# Mutating a nanobody against a BolA family protein

The target is a BolA family protein: MATSEELKQRIEEGLPGSSADVKGDDGHHFEAVVVAPQFEGLSRIAQHRLVYDVFEGELGGRIHALALQTKAPVRTSS

The starting nanobody, numbered sequentially like the target: DVQLVESGGGLVQPGGSLRLSCAASESIATINMMAWYRQGPGEQRELVAVISSRGRPVYADSVKGRFTISRDNAKNMVYLLMSNLRPEDTAVYYCNRLSAEPWGQGTQVTVSS

Structure prediction before any mutation:
Amino acid sequence: MATSEELKQRIEEGLPGSSADVKGDDGHHFEAVVVAPQFEGLSRIAQHRLVYDVFEGELGGRIHALALQTKAPVRTSS
Amino acid sequence: DVQLVESGGGLVQPGGSLRLSCAASESIATINMMAWYRQGPGEQRELVAVISSRGRPVYADSVKGRFTISRDNAKNMVYLLMSNLRPEDTAVYYCNRLSAEPWGQGTQVTVSS
Repeated sequence: MATSEELKQRIEEGLPGSSADVKGDDGHHFEAVVVAPQFEGLSRIAQHRLVYDVFEGELGGRIHALALQTKAPVRTSS
Repeated sequence: DVQLVESGGGLVQPGGSLRLSCAASESIATINMMAWYRQGPGEQRELVAVISSRGRPVYADSVKGRFTISRDNAKNMVYLLMSNLRPEDTAVYYCNRLSAEPWGQGTQVTVSS
């Protein structure tokens, strides 16, 4: 059974420099807010695909459901 | 440690095509995401394209429909086929494992008439 802590760790490792806030204490339906530098210049659909690709083929199996809100960083070096 | 070496850059006219190559020092078959980045003059390095171990590409909006990323795990190669090139595509292009470090030397692409 997957946990929100595991999903957070895998997203942050799979997208270096990202930050994930994952909720889903039922172990089945997860929600994540992901901020990643890799999202800049990508459509929202592309951003979601990038996060889902971190999990390769595990979505719909071991990780039952993952809803995403994705954001590019709003404060880069100024 | 997998070393990645970019090649295939050069000078090309607008509307032209180039294929960039990324040679890996070790097998990439077990590496999930491989990516191309670019950095134009005075700009920050930006993501151009990603290809996962499952072969699904993701593209930046600025290159979608013009660039094609692919990987050949048997040859330990990642490619970026660039078509319909524009002056705005002028940059040093980098291959990476979707990580910040280390970066290779990159390969220069210059689009100018």

All structures and binding effects described here come from prediction, and none has been measured.

## Trial 1: Arg33, Ser56 and Gly99

With arginine in place of Met33, serine in place of Arg56 and glycine in place of Ser99, the nanobody ranks worse than the starting baseline. In CDR1, Arg33 hydrogen bonds to the target backbone at Gly14 and Leu50 but loses methionine's packing against target Asp53. Ser56 in CDR2 removes a like-charge pairing with target Arg49, while position 99 in CDR3 stays peripheral. No single mutation can be blamed.

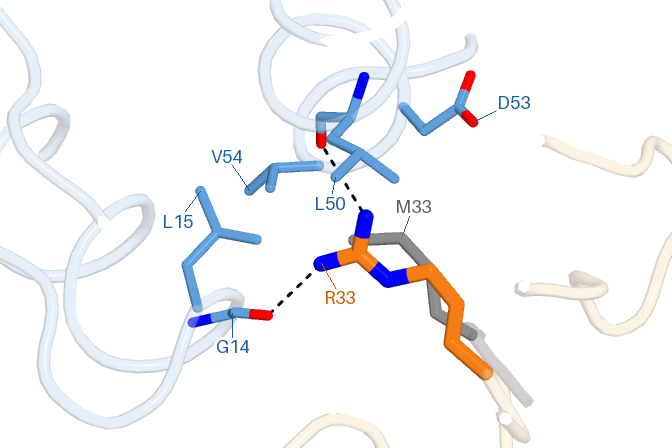
Arginine in place of Met33 near target Gly14, Leu50, Asp53 and Val54, with the old side chain gray, the new one orange and target residues blue. In every panel, a dashed line is a polar contact in that particular model; the description keeps to bonds found in a majority of the models.

## Trial 2: Arg33, Asn52 and Ile58

Computed binding goes down with arginine in place of Met33, asparagine in place of Ser52 and isoleucine in place of Val58. Ile58 extends CDR2's packing from target Ala46 to Arg49 and Leu50. However, Arg33 no longer rests on target Asp53 or Val54, and Asn52 leaves Asp53 to hydrogen bond with target Glu56. The binder's Asn32 loses its bonds to both Asp53 and Glu56, which may outweigh the gains.

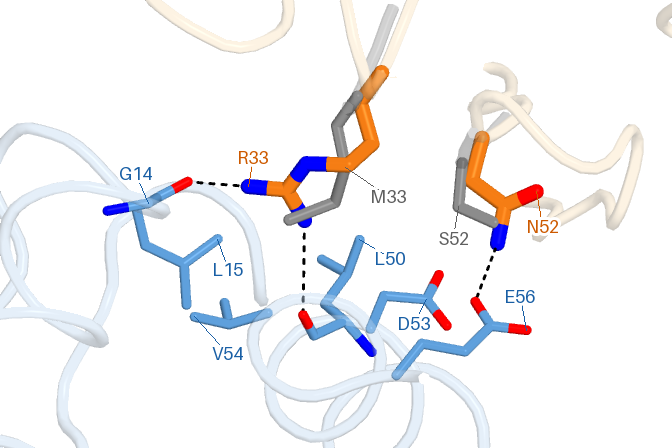
Arginine in place of Met33 and asparagine in place of Ser52, with target Leu50, Asp53, Val54 and Glu56.

## Trial 3: Phe32

Phenylalanine in place of Asn32 has a strongly negative predicted effect. This CDR1 asparagine hydrogen bonds to target Glu56 and the backbone of target Asp53. A bulky, nonpolar ring can make neither bond, which may be why the model finds no reliable binding arrangement.

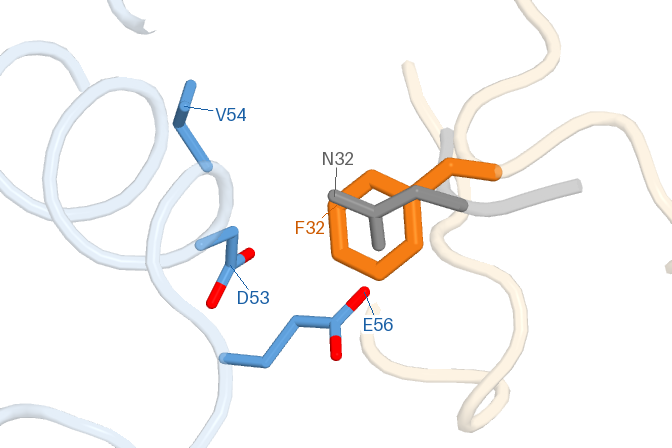
Phenylalanine in place of Asn32, with target Asp53, Val54 and Glu56.

## Trial 4: Ala52, Asp53 and Met98

Alanine in place of Ser52, aspartate in place of Ser53 and methionine in place of Leu98 make the nanobody less likely to bind, by the model. Ala52 still rests on target Asp53. The binder's new aspartate makes no lasting contact, and its charge may be unwelcome near target Glu56. In CDR3, Met98 trades leucine's contact with target Gln38 for one with target Leu50.

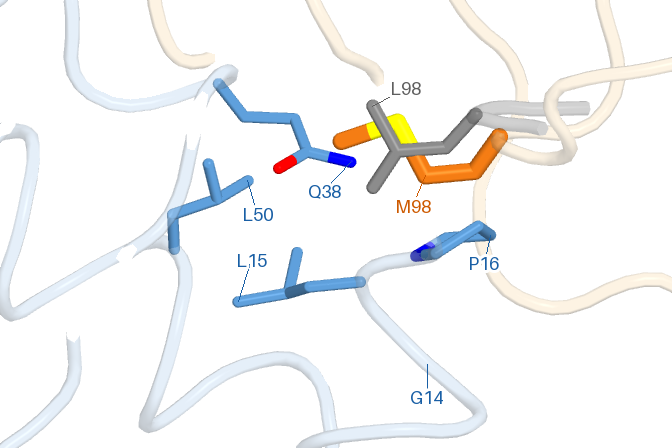
Methionine in place of Leu98, with target Pro16, Gln38 and Leu50.

## Trial 5: Arg100

Arginine in place of Ala100 ranks better and becomes the baseline. Alanine only grazes target Pro16, whereas arginine lies against that ring and hydrogen bonds to the backbone of target Glu13. The longer CDR3 side chain apparently reaches unused surface, more than offsetting lost packing between binder Asp61 and target Ser43.

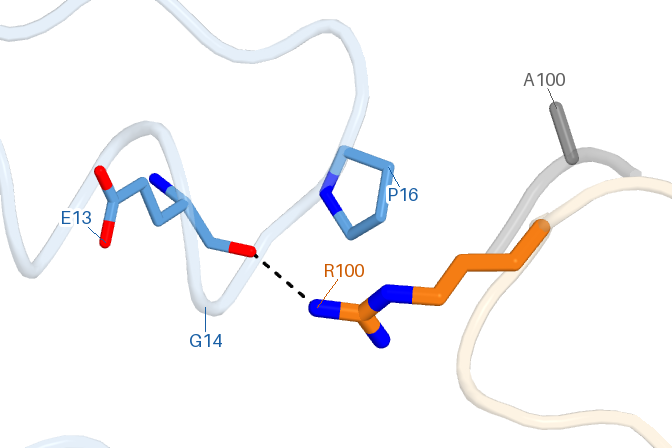
Arginine in place of Ala100, with target Glu13, Gly14 and Pro16.

## Trial 6: Asp32, Asn54 and Leu56

Computed binding goes down sharply with aspartate in place of Asn32, asparagine in place of Arg54 and leucine in place of Arg56. Asp32 loses asparagine's hydrogen bonds and sets a negative charge beside target Glu56, a likely source of repulsion. In CDR2, Asn54 gives up arginine's packing on target Glu56 and Gly57, and Leu56 only brushes the surface.

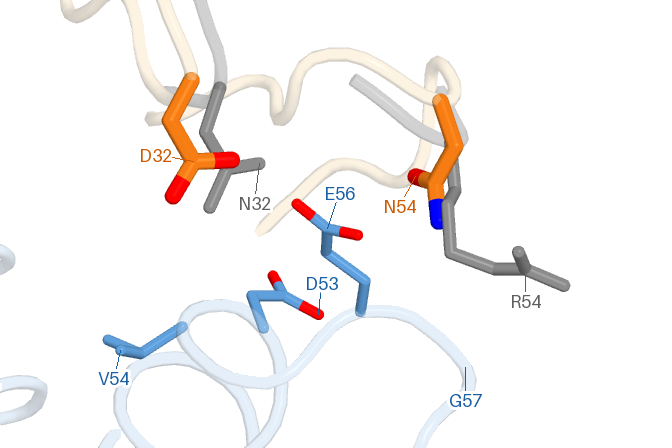
Aspartate in place of Asn32 and asparagine in place of Arg54, with target Asp53, Glu56 and Gly57.

## Trial 7: Ile50, Asn54 and Phe58

For isoleucine in place of Val50, asparagine in place of Arg54 and phenylalanine in place of Val58, the predicted effect is strongly negative. In the baseline, binder Val50 sits against target Leu50, and Val58 against target Leu42 and Ala46. Enlarging both may crowd this hydrophobic patch, but the modelled complex is too uncertain to show a cause.

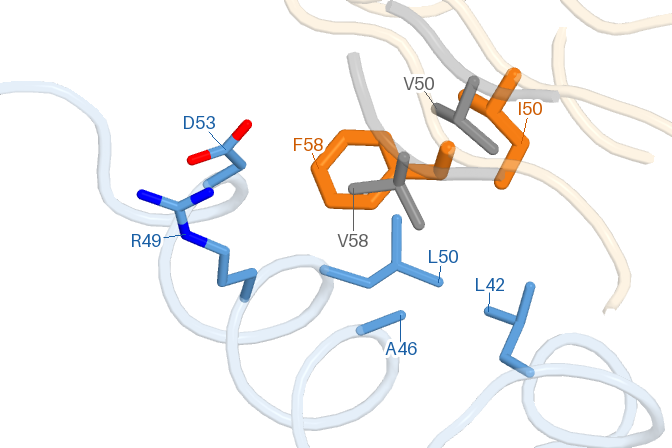
Phenylalanine in place of Val58 and isoleucine in place of Val50, with target Leu42, Ala46 and Leu50.

## Trial 8: Leu54, Asp56 and Asn100

A variant with leucine in place of Arg54, aspartate in place of Arg56 and asparagine in place of Arg100 ranks about the same, so the baseline stays. Asp56 forms a salt bridge with target Arg49 but also approaches the like-charged target Asp53. Leu54 keeps contact with target Glu56, while Asn100 lets go of target Glu13 and Pro16. Gains and losses may cancel.

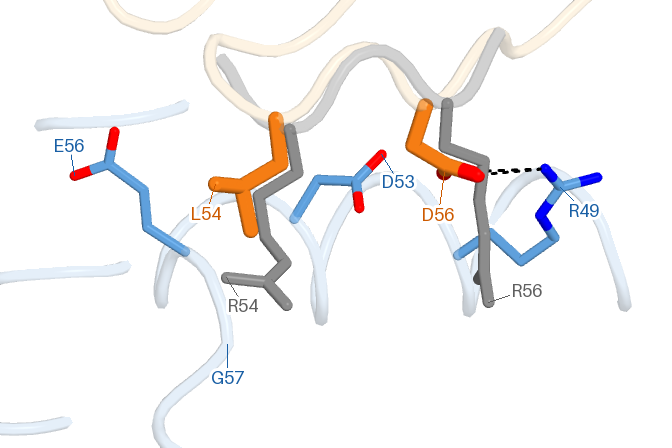
Aspartate in place of Arg56 and leucine in place of Arg54, with target Arg49, Asp53 and Glu56.

## Trial 9: Tyr99

Tyrosine in place of Ser99 leaves the nanobody less likely to bind, by the model. Like serine, the ring only skims target Pro16 and Gln38. Elsewhere, binder Gln44 gains a hydrogen bond to target Arg75, so the contacts do not explain the decline.

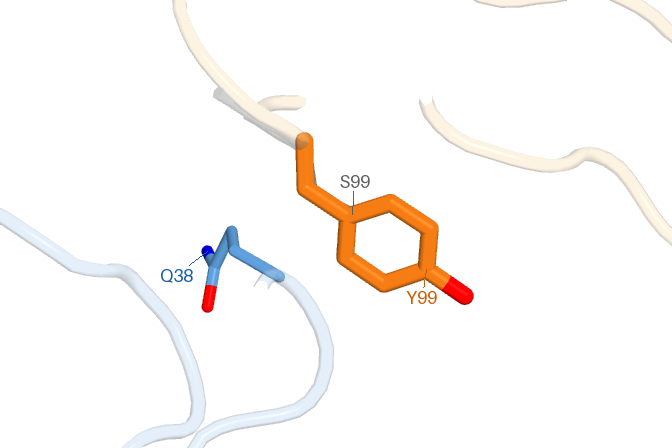
Tyrosine in place of Ser99, with target Gln38.

## Trial 10: His33, Ile59 and Ala99

Computed binding goes up with histidine in place of Met33, isoleucine in place of Tyr59 and alanine in place of Ser99, and all three enter the baseline. His33 preserves the packing on target Asp53 and Val54, and adds both packing and a backbone hydrogen bond at target Leu50. Ile59 in CDR2 and Ala99 have little or no target contact. Histidine's compact, polar ring is a plausible contributor, though it is not tested alone.

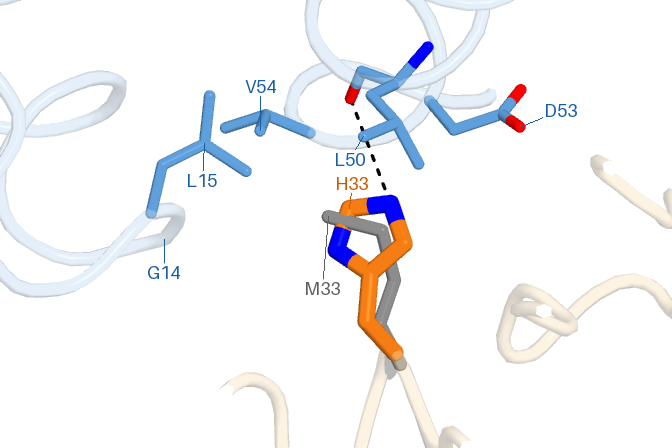
Histidine in place of Met33, with target Leu50, Asp53 and Val54.

## Trial 11: Asn56

Asparagine in place of Arg56 has a neutral predicted effect and is not kept. In this baseline, the arginine forms a salt bridge with target Asp53 but lies near the positive target Arg49. Asparagine replaces both interactions with a hydrogen bond to Asp53, seemingly an even trade.

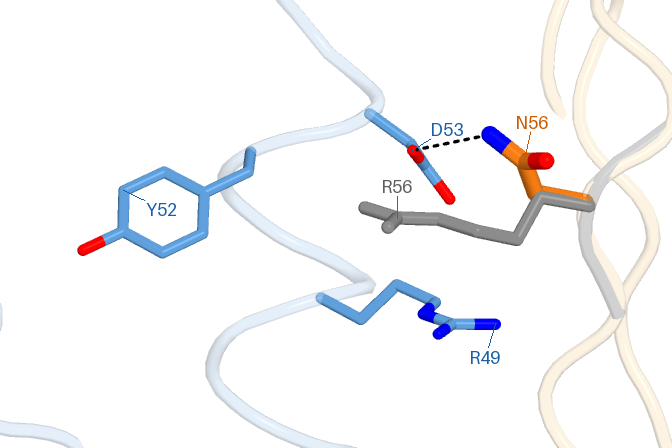
Asparagine in place of Arg56, with target Arg49 and Asp53.

## Trial 12: Leu58

Leucine in place of Val58 ranks far worse. It retains contact with target Ala46, Arg49 and Leu50 but loses target Leu42. Two framework contacts also disappear: binder Leu47 against target Gln38, and the backbone hydrogen bond from binder Asp61 to target Gly41. Leucine branches farther from the backbone than valine, and that shape may push this edge of the interface apart.

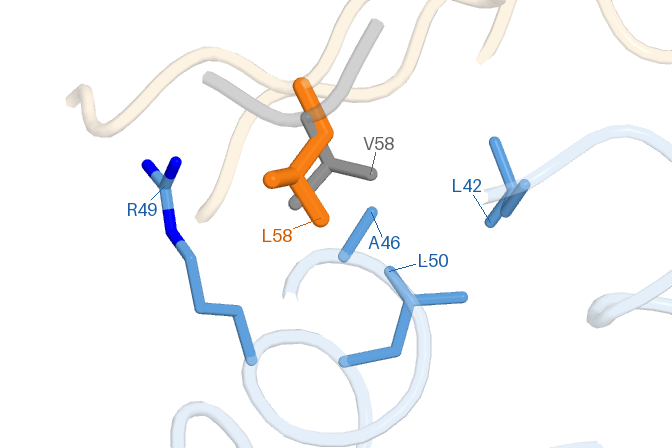
Leucine in place of Val58, with target Leu42, Ala46, Arg49 and Leu50.

## Trial 13: Ser56

With serine in place of Arg56, computed binding is essentially unchanged, and the baseline stays. Like asparagine, serine hydrogen bonds to target Asp53 while shedding both the salt bridge and the repulsion from target Arg49. A charge here appears dispensable.

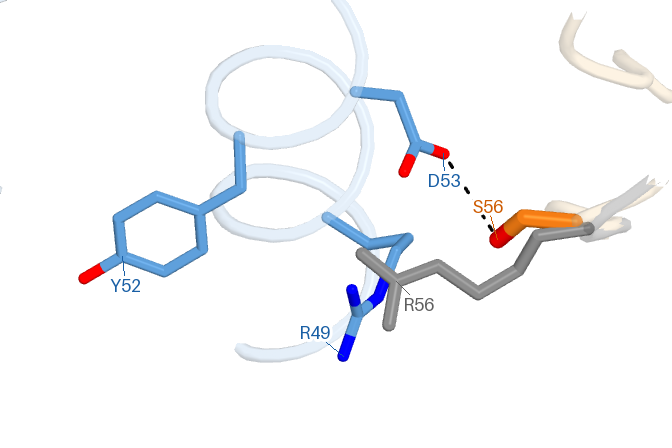
Serine in place of Arg56, with target Arg49 and Asp53.

## Trial 14: Tyr52, Asp56 and Tyr98

Tyrosine in place of Ser52, aspartate in place of Arg56 and tyrosine in place of Leu98 make the nanobody much less likely to bind, by the model. No dependable complex emerges. Asp56 appeared in a neutral variant earlier, so suspicion falls on the rings, which may not fit where Ser52 meets target Asp53 and Leu98 meets target Gln38.

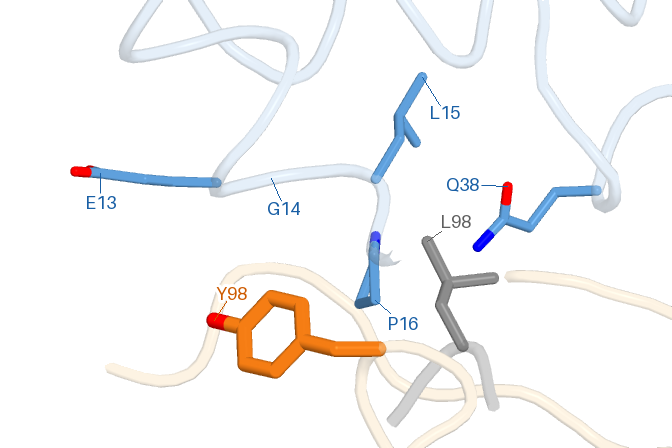
Tyrosine in place of Leu98, overlaid on the baseline's pose, with target Pro16 and Gln38.

## Trial 15: Arg98

The predicted effect of arginine in place of Leu98 is strongly negative. Leucine packs against target Gln38 and hydrogen bonds to it through the backbone. With arginine, the model cannot place the nanobody confidently, suggesting that a long, charged side chain suits this spot poorly.

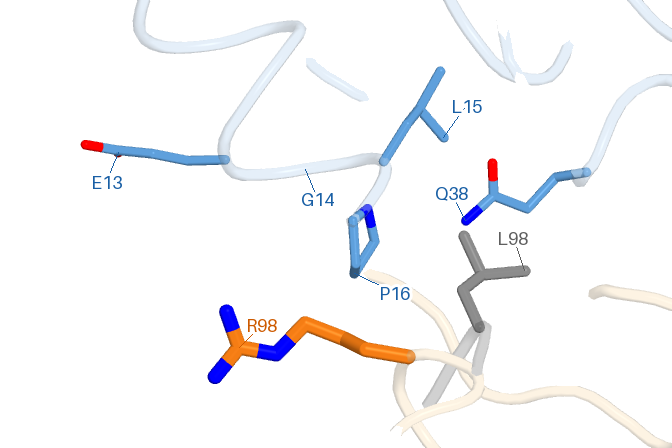
Arginine in place of Leu98, overlaid on the baseline's pose, with target Pro16 and Gln38.

## Trial 16: Asn56, Ile58 and Gly99

Together, asparagine in place of Arg56, isoleucine in place of Val58 and glycine in place of Ala99 rank better and form the new baseline. Ile58 keeps valine's early branching and, unlike Leu58, holds target Leu42 along with Arg49 and Leu50. Asn56 only grazes the target, Gly99 makes no lasting contact, and His33 loses its hydrogen bond. Isoleucine's fit may help, but it also appeared in the unsuccessful trial 2, so the gain belongs to the combination.

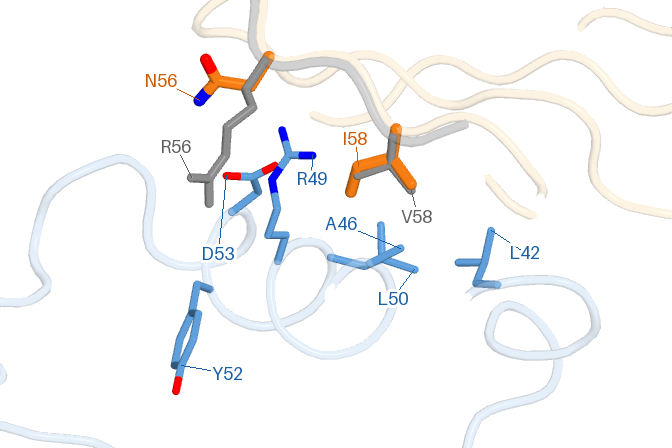
Isoleucine in place of Val58 and asparagine in place of Arg56, with target Leu42, Arg49, Leu50 and Asp53.

## Trial 17: Arg52, Ile98 and Asn100

Arginine in place of Ser52, isoleucine in place of Leu98 and asparagine in place of Arg100 send computed binding far down. The predicted complex is unreliable, leaving the cause open. The mutations alter three contact sites at once, at target Asp53, Gln38 and the Glu13 and Pro16 patch.

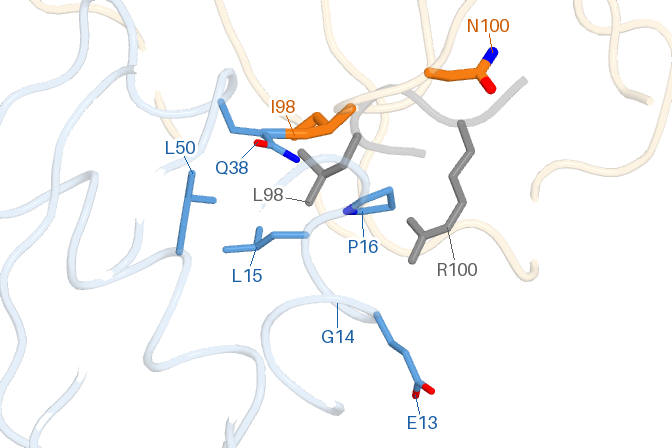
Isoleucine in place of Leu98 and asparagine in place of Arg100, with target Glu13, Pro16 and Gln38.

## Trial 18: Met33, Leu34 and Gly100

With methionine in place of His33, leucine in place of Met34 and glycine in place of Arg100, the nanobody ranks far worse. Met33 covers the same target residues as histidine, and position 34 in CDR1 stays off the interface. Gly100 gives up target Glu13 and Pro16, and binder Ser53 loses a hydrogen bond to target Glu56. These losses probably contribute, though an internal effect of Leu34 is also possible.

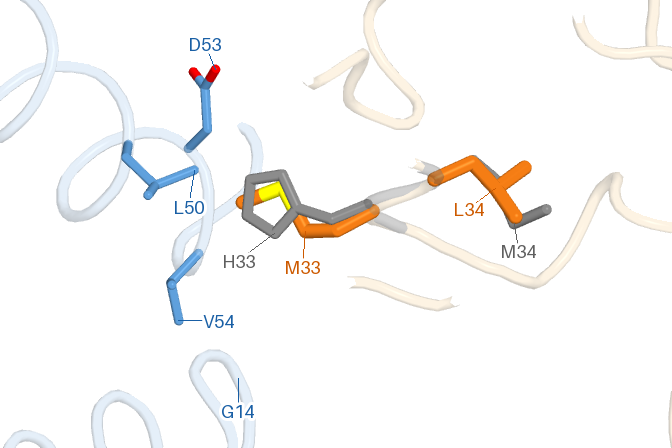
Methionine in place of His33 and leucine in place of Met34, with target Leu50, Asp53 and Val54.

## The final design and the target's preferences

The best design is the baseline from trial 16: DVQLVESGGGLVQPGGSLRLSCAASESIATINHMAWYRQGPGEQRELVAVISSRGNPIIADSVKGRFTISRDNAKNMVYLLMSNLRPEDTAVYYCNRLGREPWGQGTQVTVSS

It carries His33, Asn56, Ile58, Ile59, Gly99 and Arg100, ranks far better than the start and has a confidently predicted interface.

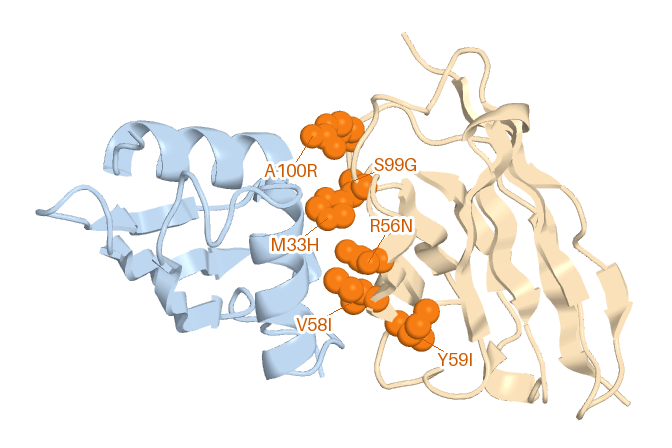
The final complex, with the target pale blue, the binder pale orange and side chains that differ from the start as orange spheres.

The predictions favor closely fitted packing around target Leu42 and Leu50, with valine at binder position 50, valine or isoleucine at 58 and, in the best designs, histidine at 33. Near target Asp53 and Glu56, they favor neutral hydrogen bonding from Asn32 and Ser53, beside a small Ser52. Leu98 and framework Leu47 cover target Gln38, Asp61 bonds to target Gly41, and Arg100 reaches target Glu13 and Pro16. Position 56 tolerates small polar residues, and 99 does well staying small.

The clearest mutations to avoid are phenylalanine at 32, leucine at 58, arginine at 98 and tyrosine at 99, each predicted to hurt on its own. Arginine at 33, bulk at 52 and acidic residues near target Glu56 also look unfavorable, though that evidence comes only from combined mutations.